# Mutating a nanobody against a helix-turn-helix regulator

The target was a helix-turn-helix transcriptional regulator from Alphaproteobacteria: MESGYCSDNLQSAVPVFAALGDPVRLSIVARLSENGPLPTVQLTDGTGGITRQGINRHLRVLEDAGLVESARVGRVRQWQLRAQQIAIIREHLDRLSAVWDARIEGLRAFVEDGDER

The starting nanobody, numbered sequentially along its chain: QVQLVESVGGLVQPGDSLRLSCAASGPTFSITAMAWFRQVPGKEREFVSHINYDGYTKYADSVEGRFTISRDSAKRTVYLQMNTLAPEDTAAYYCAARSVYAAYADDELDSYSWGQGTLVTVSS

A model of the two together, with the target as the first chain:
């Protein structure tokens, strides 16, 4: 849980965070989180002019990163979040926050010791 | 820019096996998938196999059951194990990598970074 975790394990998450670092892809993830699974056509609706082809390309990026998965239901391709991958991202963020909390606690202790001198 | 270097291919007999590898170097931080394609002269490059960031794999129908894609733990080297090779598998094999920027490519093949290719010949 200490700073060593950030150098190795967080680096392994960089491509996944990069996949999330886009307003279209964050919108897709939010929609799937709230109402998934959803068909591609519904993910296209309300995007303000992004074509279905454009949405498909963004879904492919999320799929390559392991954040979403799809299956055909009849003639319609449905998309949903992969909960296991989302949980891994949350774990990375929690550990980063814990490292920062420990550094702030160390700085606070240093300032308090200096005051007593 | 990402660079991809394939292993040396070879000349083999029908029924033989061959393993290809491909190492990625440079700014690899945004790579989310690696793949193999192949090309017979005079034809378009065709998909062979794909592995995404969490290890999910896909194969072309023509190779499924005979070829296996895998990668190292650092996710910078991808392998293609080719078993039960046949003359129709003769082609130049290309390693490919796809990044988060693929959403902005003009088409599917432009979404990849490509290796130089390596020739695999299965004699008749």
């Amino acid at each position: 849980m200490e700073s060593g975790y950030c150098s190795d394990n967080l680096q392994s998450a960089v491509p996944v965070f990069a996949a999330l670092g886009d307003p279209v892809r964050l919108s897709i993830v939010a929609r799937l989180s709230e109402n998934g699974p959803l068909p591609t056509v519904q993910l296209t609706d309300g995007t303000g002019g992004i074509t279905r082809q454009g949405i498909n390309r963004h879904l492919r990026v999320l799929e390559d990163a392991g954040l979403v998965e799809s299956a055909r239901v009849g003639r319609v391709r449905q998309w949903q979040l992969r909960a296991q991958q989302i949980a891994i991202i949350r774990e990375h963020l929690d550990r980063l926050s814990a490292v920062w909390d420990a550094r702030i606690e160390g700085l606070r202790a240093f300032v308090e010791d200096g005051d007593e001198r | 820019q990402v660079q991809l270097v394939e292993s040396v291919g070879g000349l083999v007999q029908p029924g033989d096996s061959l393993r290809l590898s491909c190492a990625a170097s440079g700014p690899t931080f945004s790579i989310t998938a690696m793949a193999w394609f192949r090309q017979v002269p005079g034809k378009e490059r065709e998909f062979v196999s794909h592995i995404n960031y969490d290890g999910y794999t896909k194969y072309a129908d023509s190779v499924e059951g005979r070829f296996t894609i895998s990668r190292d733990s650092a996710k910078r080297t991808v392998y293609l194990q080719m078993n039960t090779l046949a003359p129709e598998d003769t082609a130049a094999y290309y390693c490919a990598a796809r990044s988060v920027y693929a959403a902005y490519a003009d088409d599917e093949l432009d979404s990849y970074s490509w290796g130089q290719g390596t020739l695999v010949t299965v004699s008749s």

Nothing here was measured at the bench; every structure and outcome is a prediction.

## 1. Y53R and A103K

The binder with Y53R and A103K was predicted to fall far short of the starting design, which remained the template. In CDR2, Tyr53 had rested against the target's Ser12, Pro15, Val16 and Ala65, while Ala103 in CDR3 met the target's Arg57 and His58. The variant could not be placed reliably. Either new charge could have been responsible, one facing a largely nonpolar patch and the other an arginine.

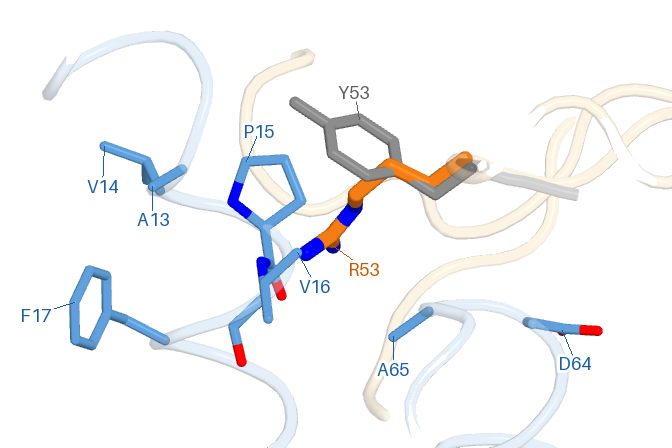
Y53R laid onto the template's pose near target Pro15, Val16 and Ala65, with the old side chain gray, the new one orange and target residues blue. In every panel, a dashed line is a polar contact in that particular model; the text counts only contacts that most of the models share.

## 2. Y53F and D54R

Predicted binding worsened with Y53F and D54R, and no trustworthy pose emerged. Phenylalanine kept the ring but lacked the hydroxyl that had bonded to the backbone of target Ser12. Binder Asp54 had formed a salt bridge with target Arg82, so an arginine in its place may have been repelled.

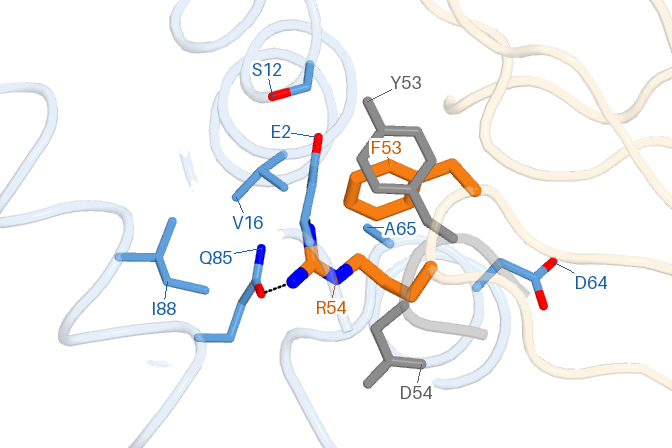
Y53F and D54R with target Ser12, Val16, Asp64, Ala65 and Gln85.

## 3. N52T and R98Y

In the presence of N52T and R98Y, modelled binding appeared essentially unaffected, and neither mutation was kept. Binder Thr52 still touched target Asp64 but lost the hydrogen bond to the Glu63 backbone. Binder Tyr98 lay against target Arg60, giving up the salt bridge to Asp64 but also ending a close approach of two positive charges. That relief, with a new hydrogen bond from binder Tyr112 to target Arg60, may have balanced the losses.

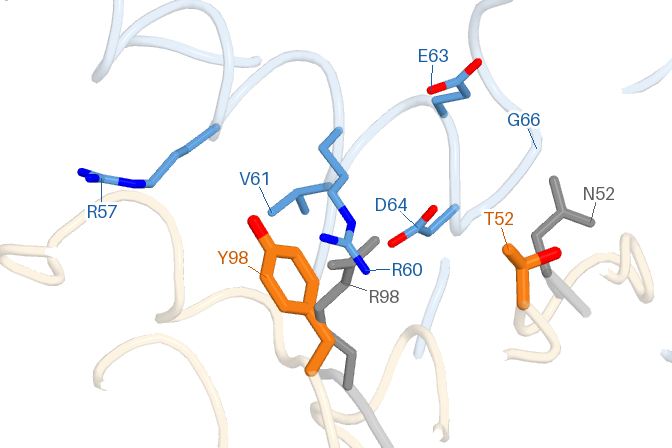
R98Y and N52T with target Arg60, Glu63 and Asp64.

## 4. A102Q and D106E

The binder with A102Q and D106E was predicted to outbind the template, and replaced it. Neither CDR3 residue did much directly: Gln102 lost alanine's glancing contact with target Arg57 and Val61, and Glu106 just reached Arg57 and Arg60. Their neighbours, however, changed partners. Binder Val100 traded target Val61 for Pro15, binder Tyr101 met target Ala18, and the backbone of binder Ala103 bonded to target Arg60. The gain probably came from this reseating of the loop.

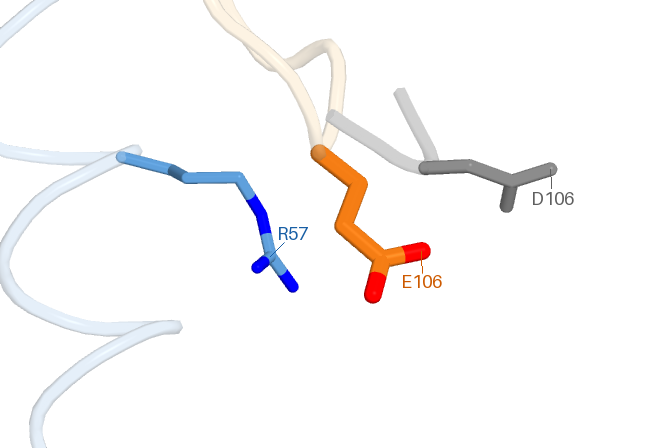
D106E with target Arg57.

## 5. D54A and S111T

Computed binding improved with D54A and S111T, and both were carried forward. Binder Ala54 gave up the salt bridge to target Arg82 and only brushed Gly66, Arg82 and Gln85. Binder Thr111 grazed target Arg60, as serine had. The contacts did not explain the gain, though they suggested that the salt bridge was dispensable.

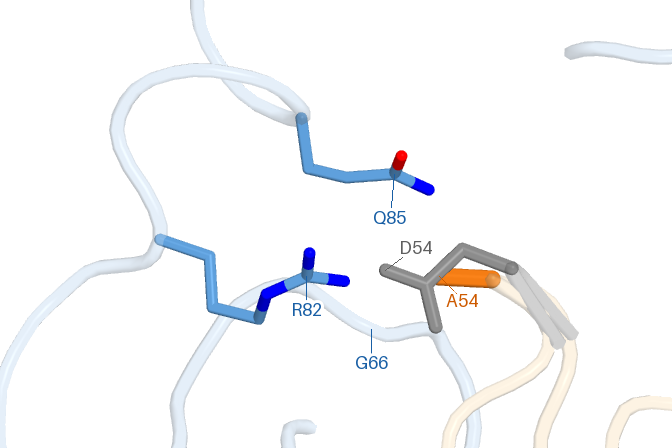
D54A with target Gly66, Arg82 and Gln85.

## 6. N52D and Y104T

With N52D and Y104T present, predicted binding appeared diminished. Binder Asp52 lost the hydrogen bond to the backbone of target Glu63 and put a negative charge against Asp64, a likely source of repulsion. Binder Thr104 kept a backbone hydrogen bond to target Arg57 but lost tyrosine's packing against Arg57, His58 and Val61, along with its bond to His58. The two effects could not be separated.

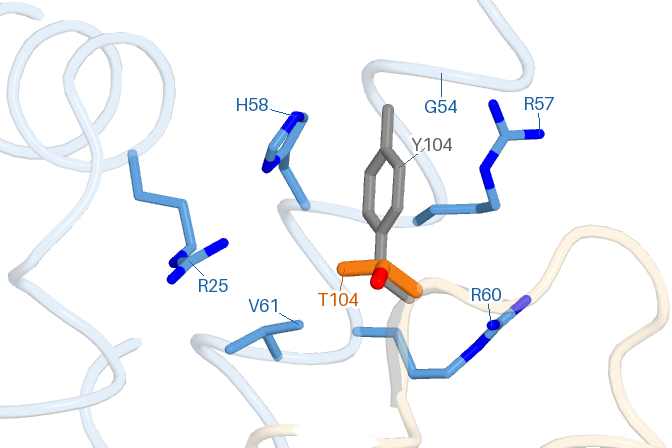
Y104T with target Arg57, His58 and Val61.

## 7. A54L and Y104G

The binder with A54L and Y104G was predicted to underperform the template badly, and had no dependable pose. Leucine added bulk where alanine had skimmed target Gly66, Arg82 and Gln85, and glycine removed the ring that had lain against target His58 and Val61. Crowding at binder position 54 was plausible, but so was a change in the shape of CDR3.

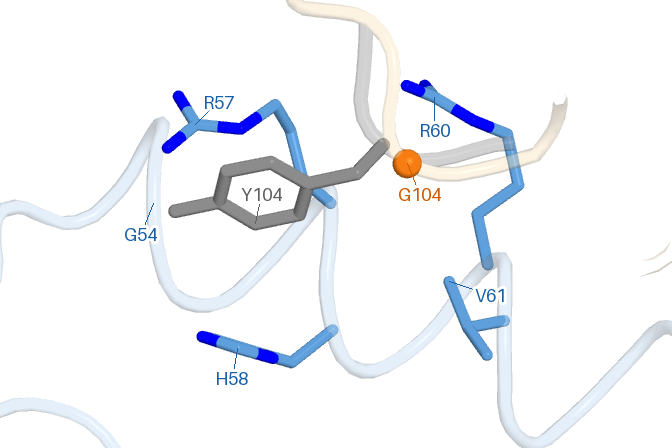
Y104G with target Gly54, Arg57, His58 and Val61.

## 8. Y53D and R98Y

Modelled binding worsened sharply with Y53D and R98Y, leaving the binder's placement uncertain. R98Y had been tolerated in variant 3, albeit in a different background, so suspicion fell mainly on Y53D. It swapped the ring covering target Pro15, Val16 and Ala65 for a short carboxylate, close to the target's own Asp64.

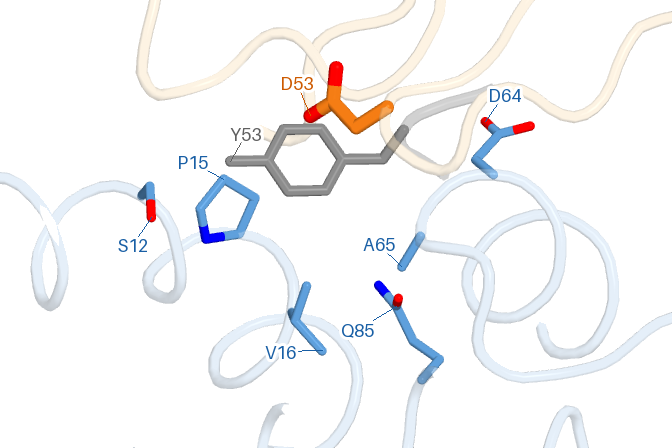
Y53D laid onto the template's pose, with target Pro15, Val16, Asp64 and Ala65.

## 9. Y56G and E106P

In the presence of Y56G and E106P, predicted binding appeared about the same, and the template stood. Binder position 56 made no lasting target contact as either tyrosine or glycine, and binder Pro106 skirted target Arg57 and Arg60 as glutamate had. Tolerance of such drastic mutations suggested that both positions were peripheral.

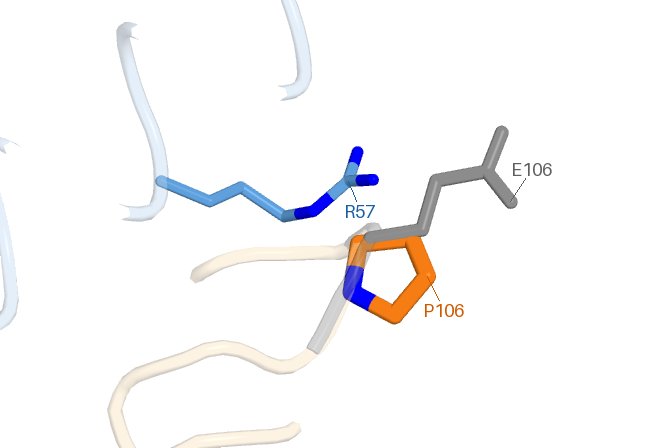
E106P with target Arg57.

## 10. S30G and Q102A

The binder with S30G and Q102A fell far behind the template in predicted binding. Position 30 in CDR1 only grazed target Pro15, before and after. With alanine back at 102, much of the CDR3 shift of variant 4 was reversed: binder Tyr101 left target Ala18, and binder Ala103 lost its backbone bond to target Arg60. This pointed to an indirect, loop-shaping role for Gln102, although a more flexible CDR1 could also have contributed.

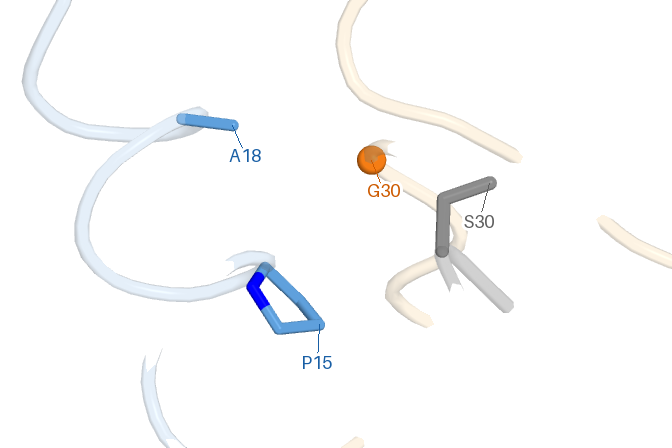
S30G with target Pro15 and Ala18.

## 11. R98K and V100I

Computed binding dropped steeply with R98K and V100I, and no convincing complex was obtained. Lysine kept the charge of binder Arg98 but not the flat guanidinium that had paired with target Asp64. Isoleucine added a carbon where binder Val100 sat against target Ala18 and Ala19. Since position 98 had once accepted tyrosine, a tight fit at 100 was a reasonable, if unproven, explanation.

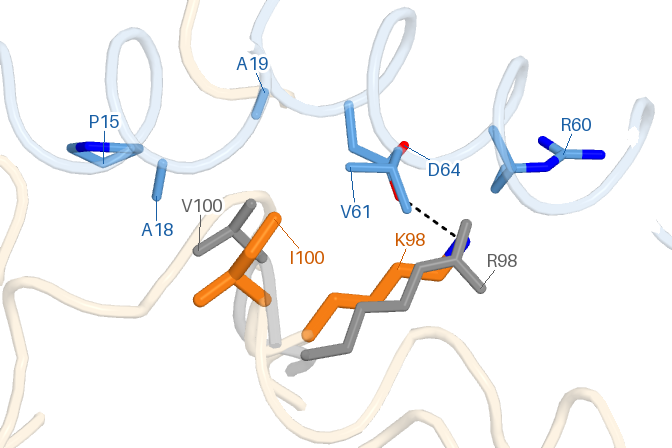
V100I and R98K with target Ala18, Ala19, Arg60 and Asp64.

## 12. A103D and T111R

With A103D and T111R, predicted binding appeared greatly diminished, and the pose was unresolved. Binder Ala103 had tucked its methyl against target Val61, where a carboxylate would probably be costly to bury. Binder Thr111 had lain at the edge of target Arg60, which could have repelled an arginine.

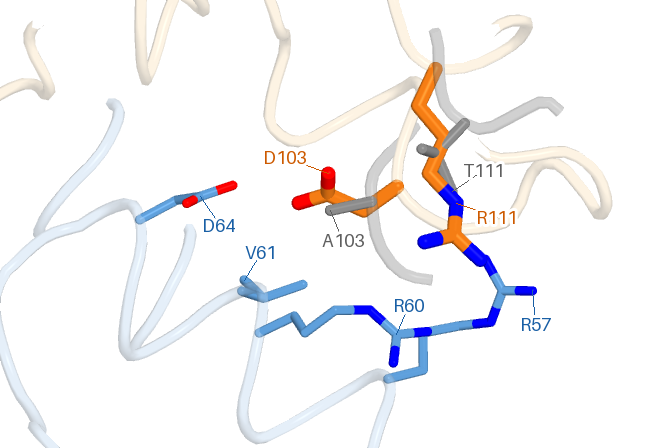
A103D and T111R with target Arg57, Arg60 and Val61.

## 13. T32E and V100E

The binder with T32E and V100E was predicted to be far weaker than the template, and could not be positioned with confidence. Binder Thr32 had leaned on target Asp64 and Ala65, and binder Val100 on target Ala18 and Ala19. One glutamate would therefore have faced an acid and the other a nonpolar helix surface, both likely mismatches.

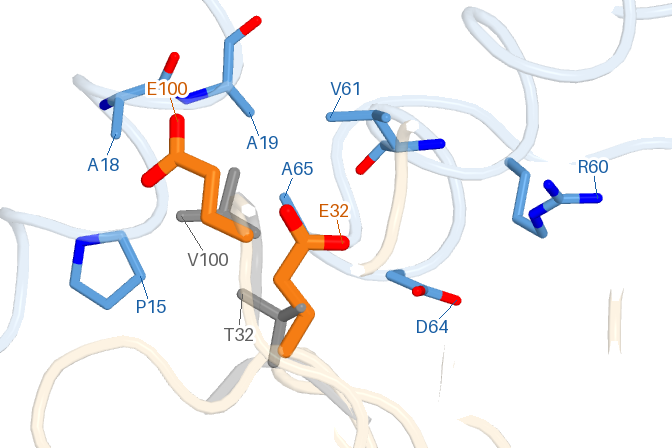
T32E and V100E laid onto the template's pose, with target Ala18, Ala19, Asp64 and Ala65.

## 14. F29A and T111I

Modelled binding worsened greatly with F29A and T111I. Both binder positions stayed marginal, 29 near target Pro15 and 111 near target Arg60, but contacts shifted elsewhere. Binder Lys58 lost a salt bridge to target Glu63 and binder Tyr101 left target Ala18, while new hydrogen bonds formed to target Asp64 and Asp22. These exchanges did not readily explain so large a loss; perhaps Phe29 had been supporting the fold of CDR1.

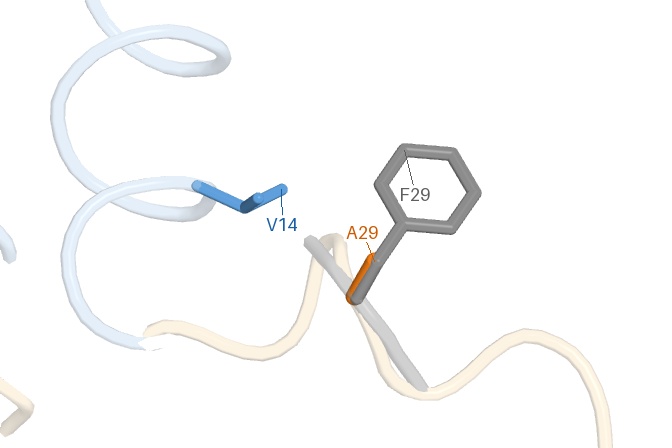
F29A with target Val14, the old binder laid onto the new pose.

## 15. F29L and Y53W

In the presence of F29L and Y53W, computed binding appeared reduced. Binder Leu29 stayed at the fringe, near target Gln11 and Pro15. Binder Trp53 covered target Ser12, Pro15, Val16 and Ala65 and kept the main-chain bond to Asp64, but lost the hydrogen bond to the Ser12 backbone. Like variant 2, this hinted that the tyrosine hydroxyl mattered, though neither variant isolated it.

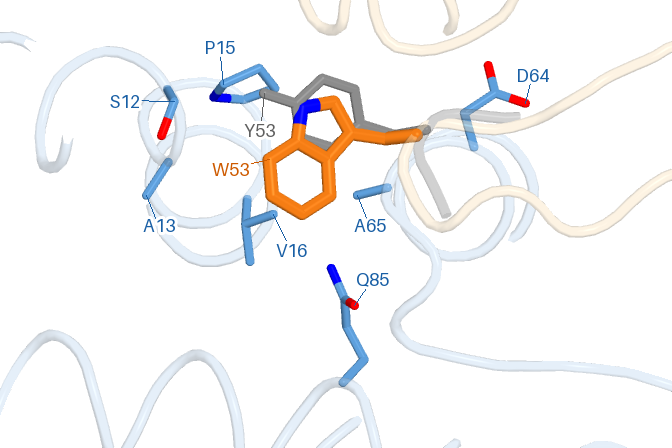
Y53W with target Ser12, Pro15, Val16 and Ala65.

## 16. Y104V and E108D

The binder with Y104V and E108D was predicted to underperform the template. Binder Asp108 formed a salt bridge with target Arg60, against which glutamate had only rested. Binder Val104 behaved like the earlier threonine, keeping the backbone bond to target Arg57 and losing the ring's contacts. Both residues are β-branched, and may have constrained the loop without replacing the packing.

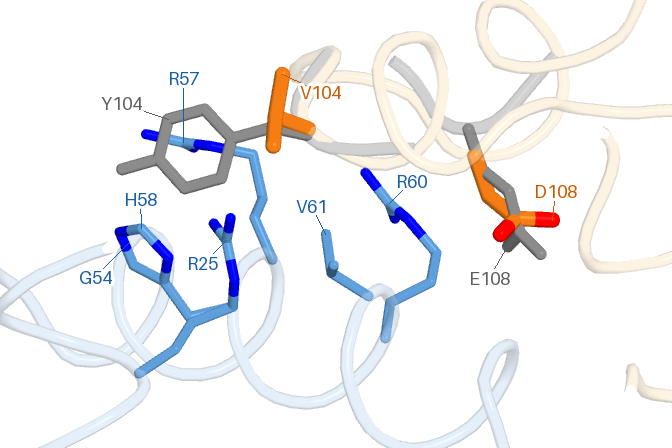
Y104V and E108D with target Arg57, His58, Arg60 and Val61.

## 17. Y104G and A105G

Predicted binding improved with Y104G and A105G, and this variant became the template. Binder Gly104 only brushed target Arg57, Arg60 and Val61, while binder Gly105 retained the backbone bond to target Arg60, so the contacts alone did not explain the gain. Adjacent glycines may have let CDR3 settle against the helix with less strain. Y104G had also been in variant 7, whose decline presumably reflected Leu54 or the absence of the second glycine.

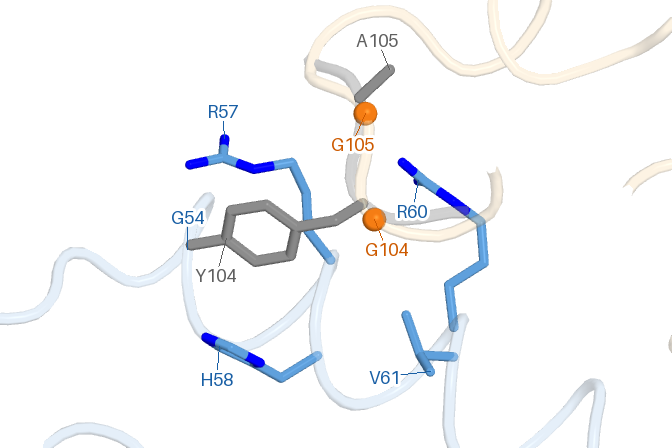
Y104G and A105G with target Arg57, His58, Arg60 and Val61.

## 18. A33L and Y56V

With A33L and Y56V, modelled binding appeared enhanced, and both were kept. Leu33 in CDR1 lay against target Asp64, as alanine had, and may have filled that space more fully. Binder Val56 grazed target Arg82, whereas tyrosine had also reached Glu69. The salt bridge from binder Lys58 to target Glu63 disappeared. Neither mutation could be credited alone.

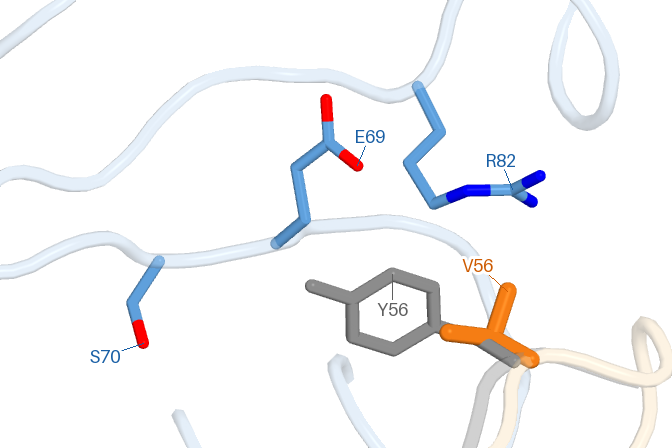
Y56V with target Glu69, Ser70 and Arg82.

## What this target wants from a binder

Variant 18 was the best design, with predicted binding far better than at the start. It carried A33L, D54A, Y56V, A102Q, Y104G, A105G, D106E and S111T, and its interface was modelled with confidence.

Its sequence: QVQLVESVGGLVQPGDSLRLSCAASGPTFSITLMAWFRQVPGKEREFVSHINYAGVTKYADSVEGRFTISRDSAKRTVYLQMNTLAPEDTAAYYCAARSVYQAGGEDELDTYSWGQGTLVTVSS

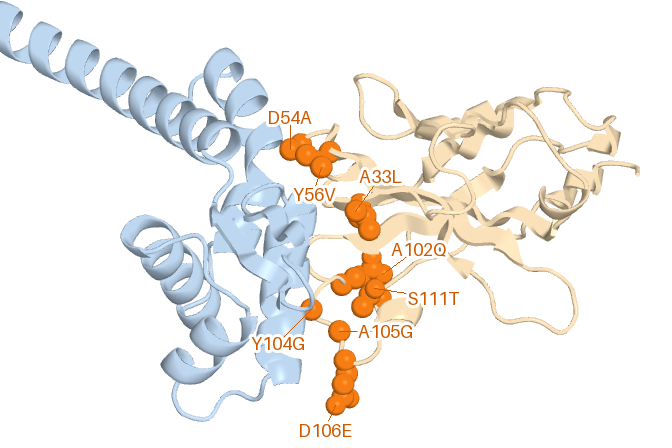
The final complex, with the target pale blue, the binder pale orange and side chains that differ from the start as orange spheres.

The predictions favored a binder spanning two helical surfaces of the target, the largely nonpolar stretch from Ser12 to Ala19 and the charged one from Arg57 to Ala65. On the first, they favored tyrosine at binder position 53, with a ring for packing and a hydroxyl for the target backbone, together with a compact, nonpolar Val100 and the aromatic Phe29 and Tyr101. On the second, binder Thr32, Leu33 and Asn52 surrounded target Asp64 with neutral side chains, and binder Arg98 supplied a countercharge, though an apparently replaceable one. Target Arg60 was held by the backbones of binder Ala103 and Gly105, with binder Glu108 alongside.

Loop shape seemed to count as much as direct contact: the favored CDR3 had glutamine at 102, alanine at 103 and glycines at 104 and 105. Salt bridges were a poor guide, since predicted binding rose in variants that lost one and fell in a variant that gained one.

The predictions argued against charges at binder positions 53, 100 and 103, acids at 32 and 52, large residues at 54, β-branched residues at 104, and replacing Phe29. Because the mutations came in pairs, each of these single-position preferences remains an inference.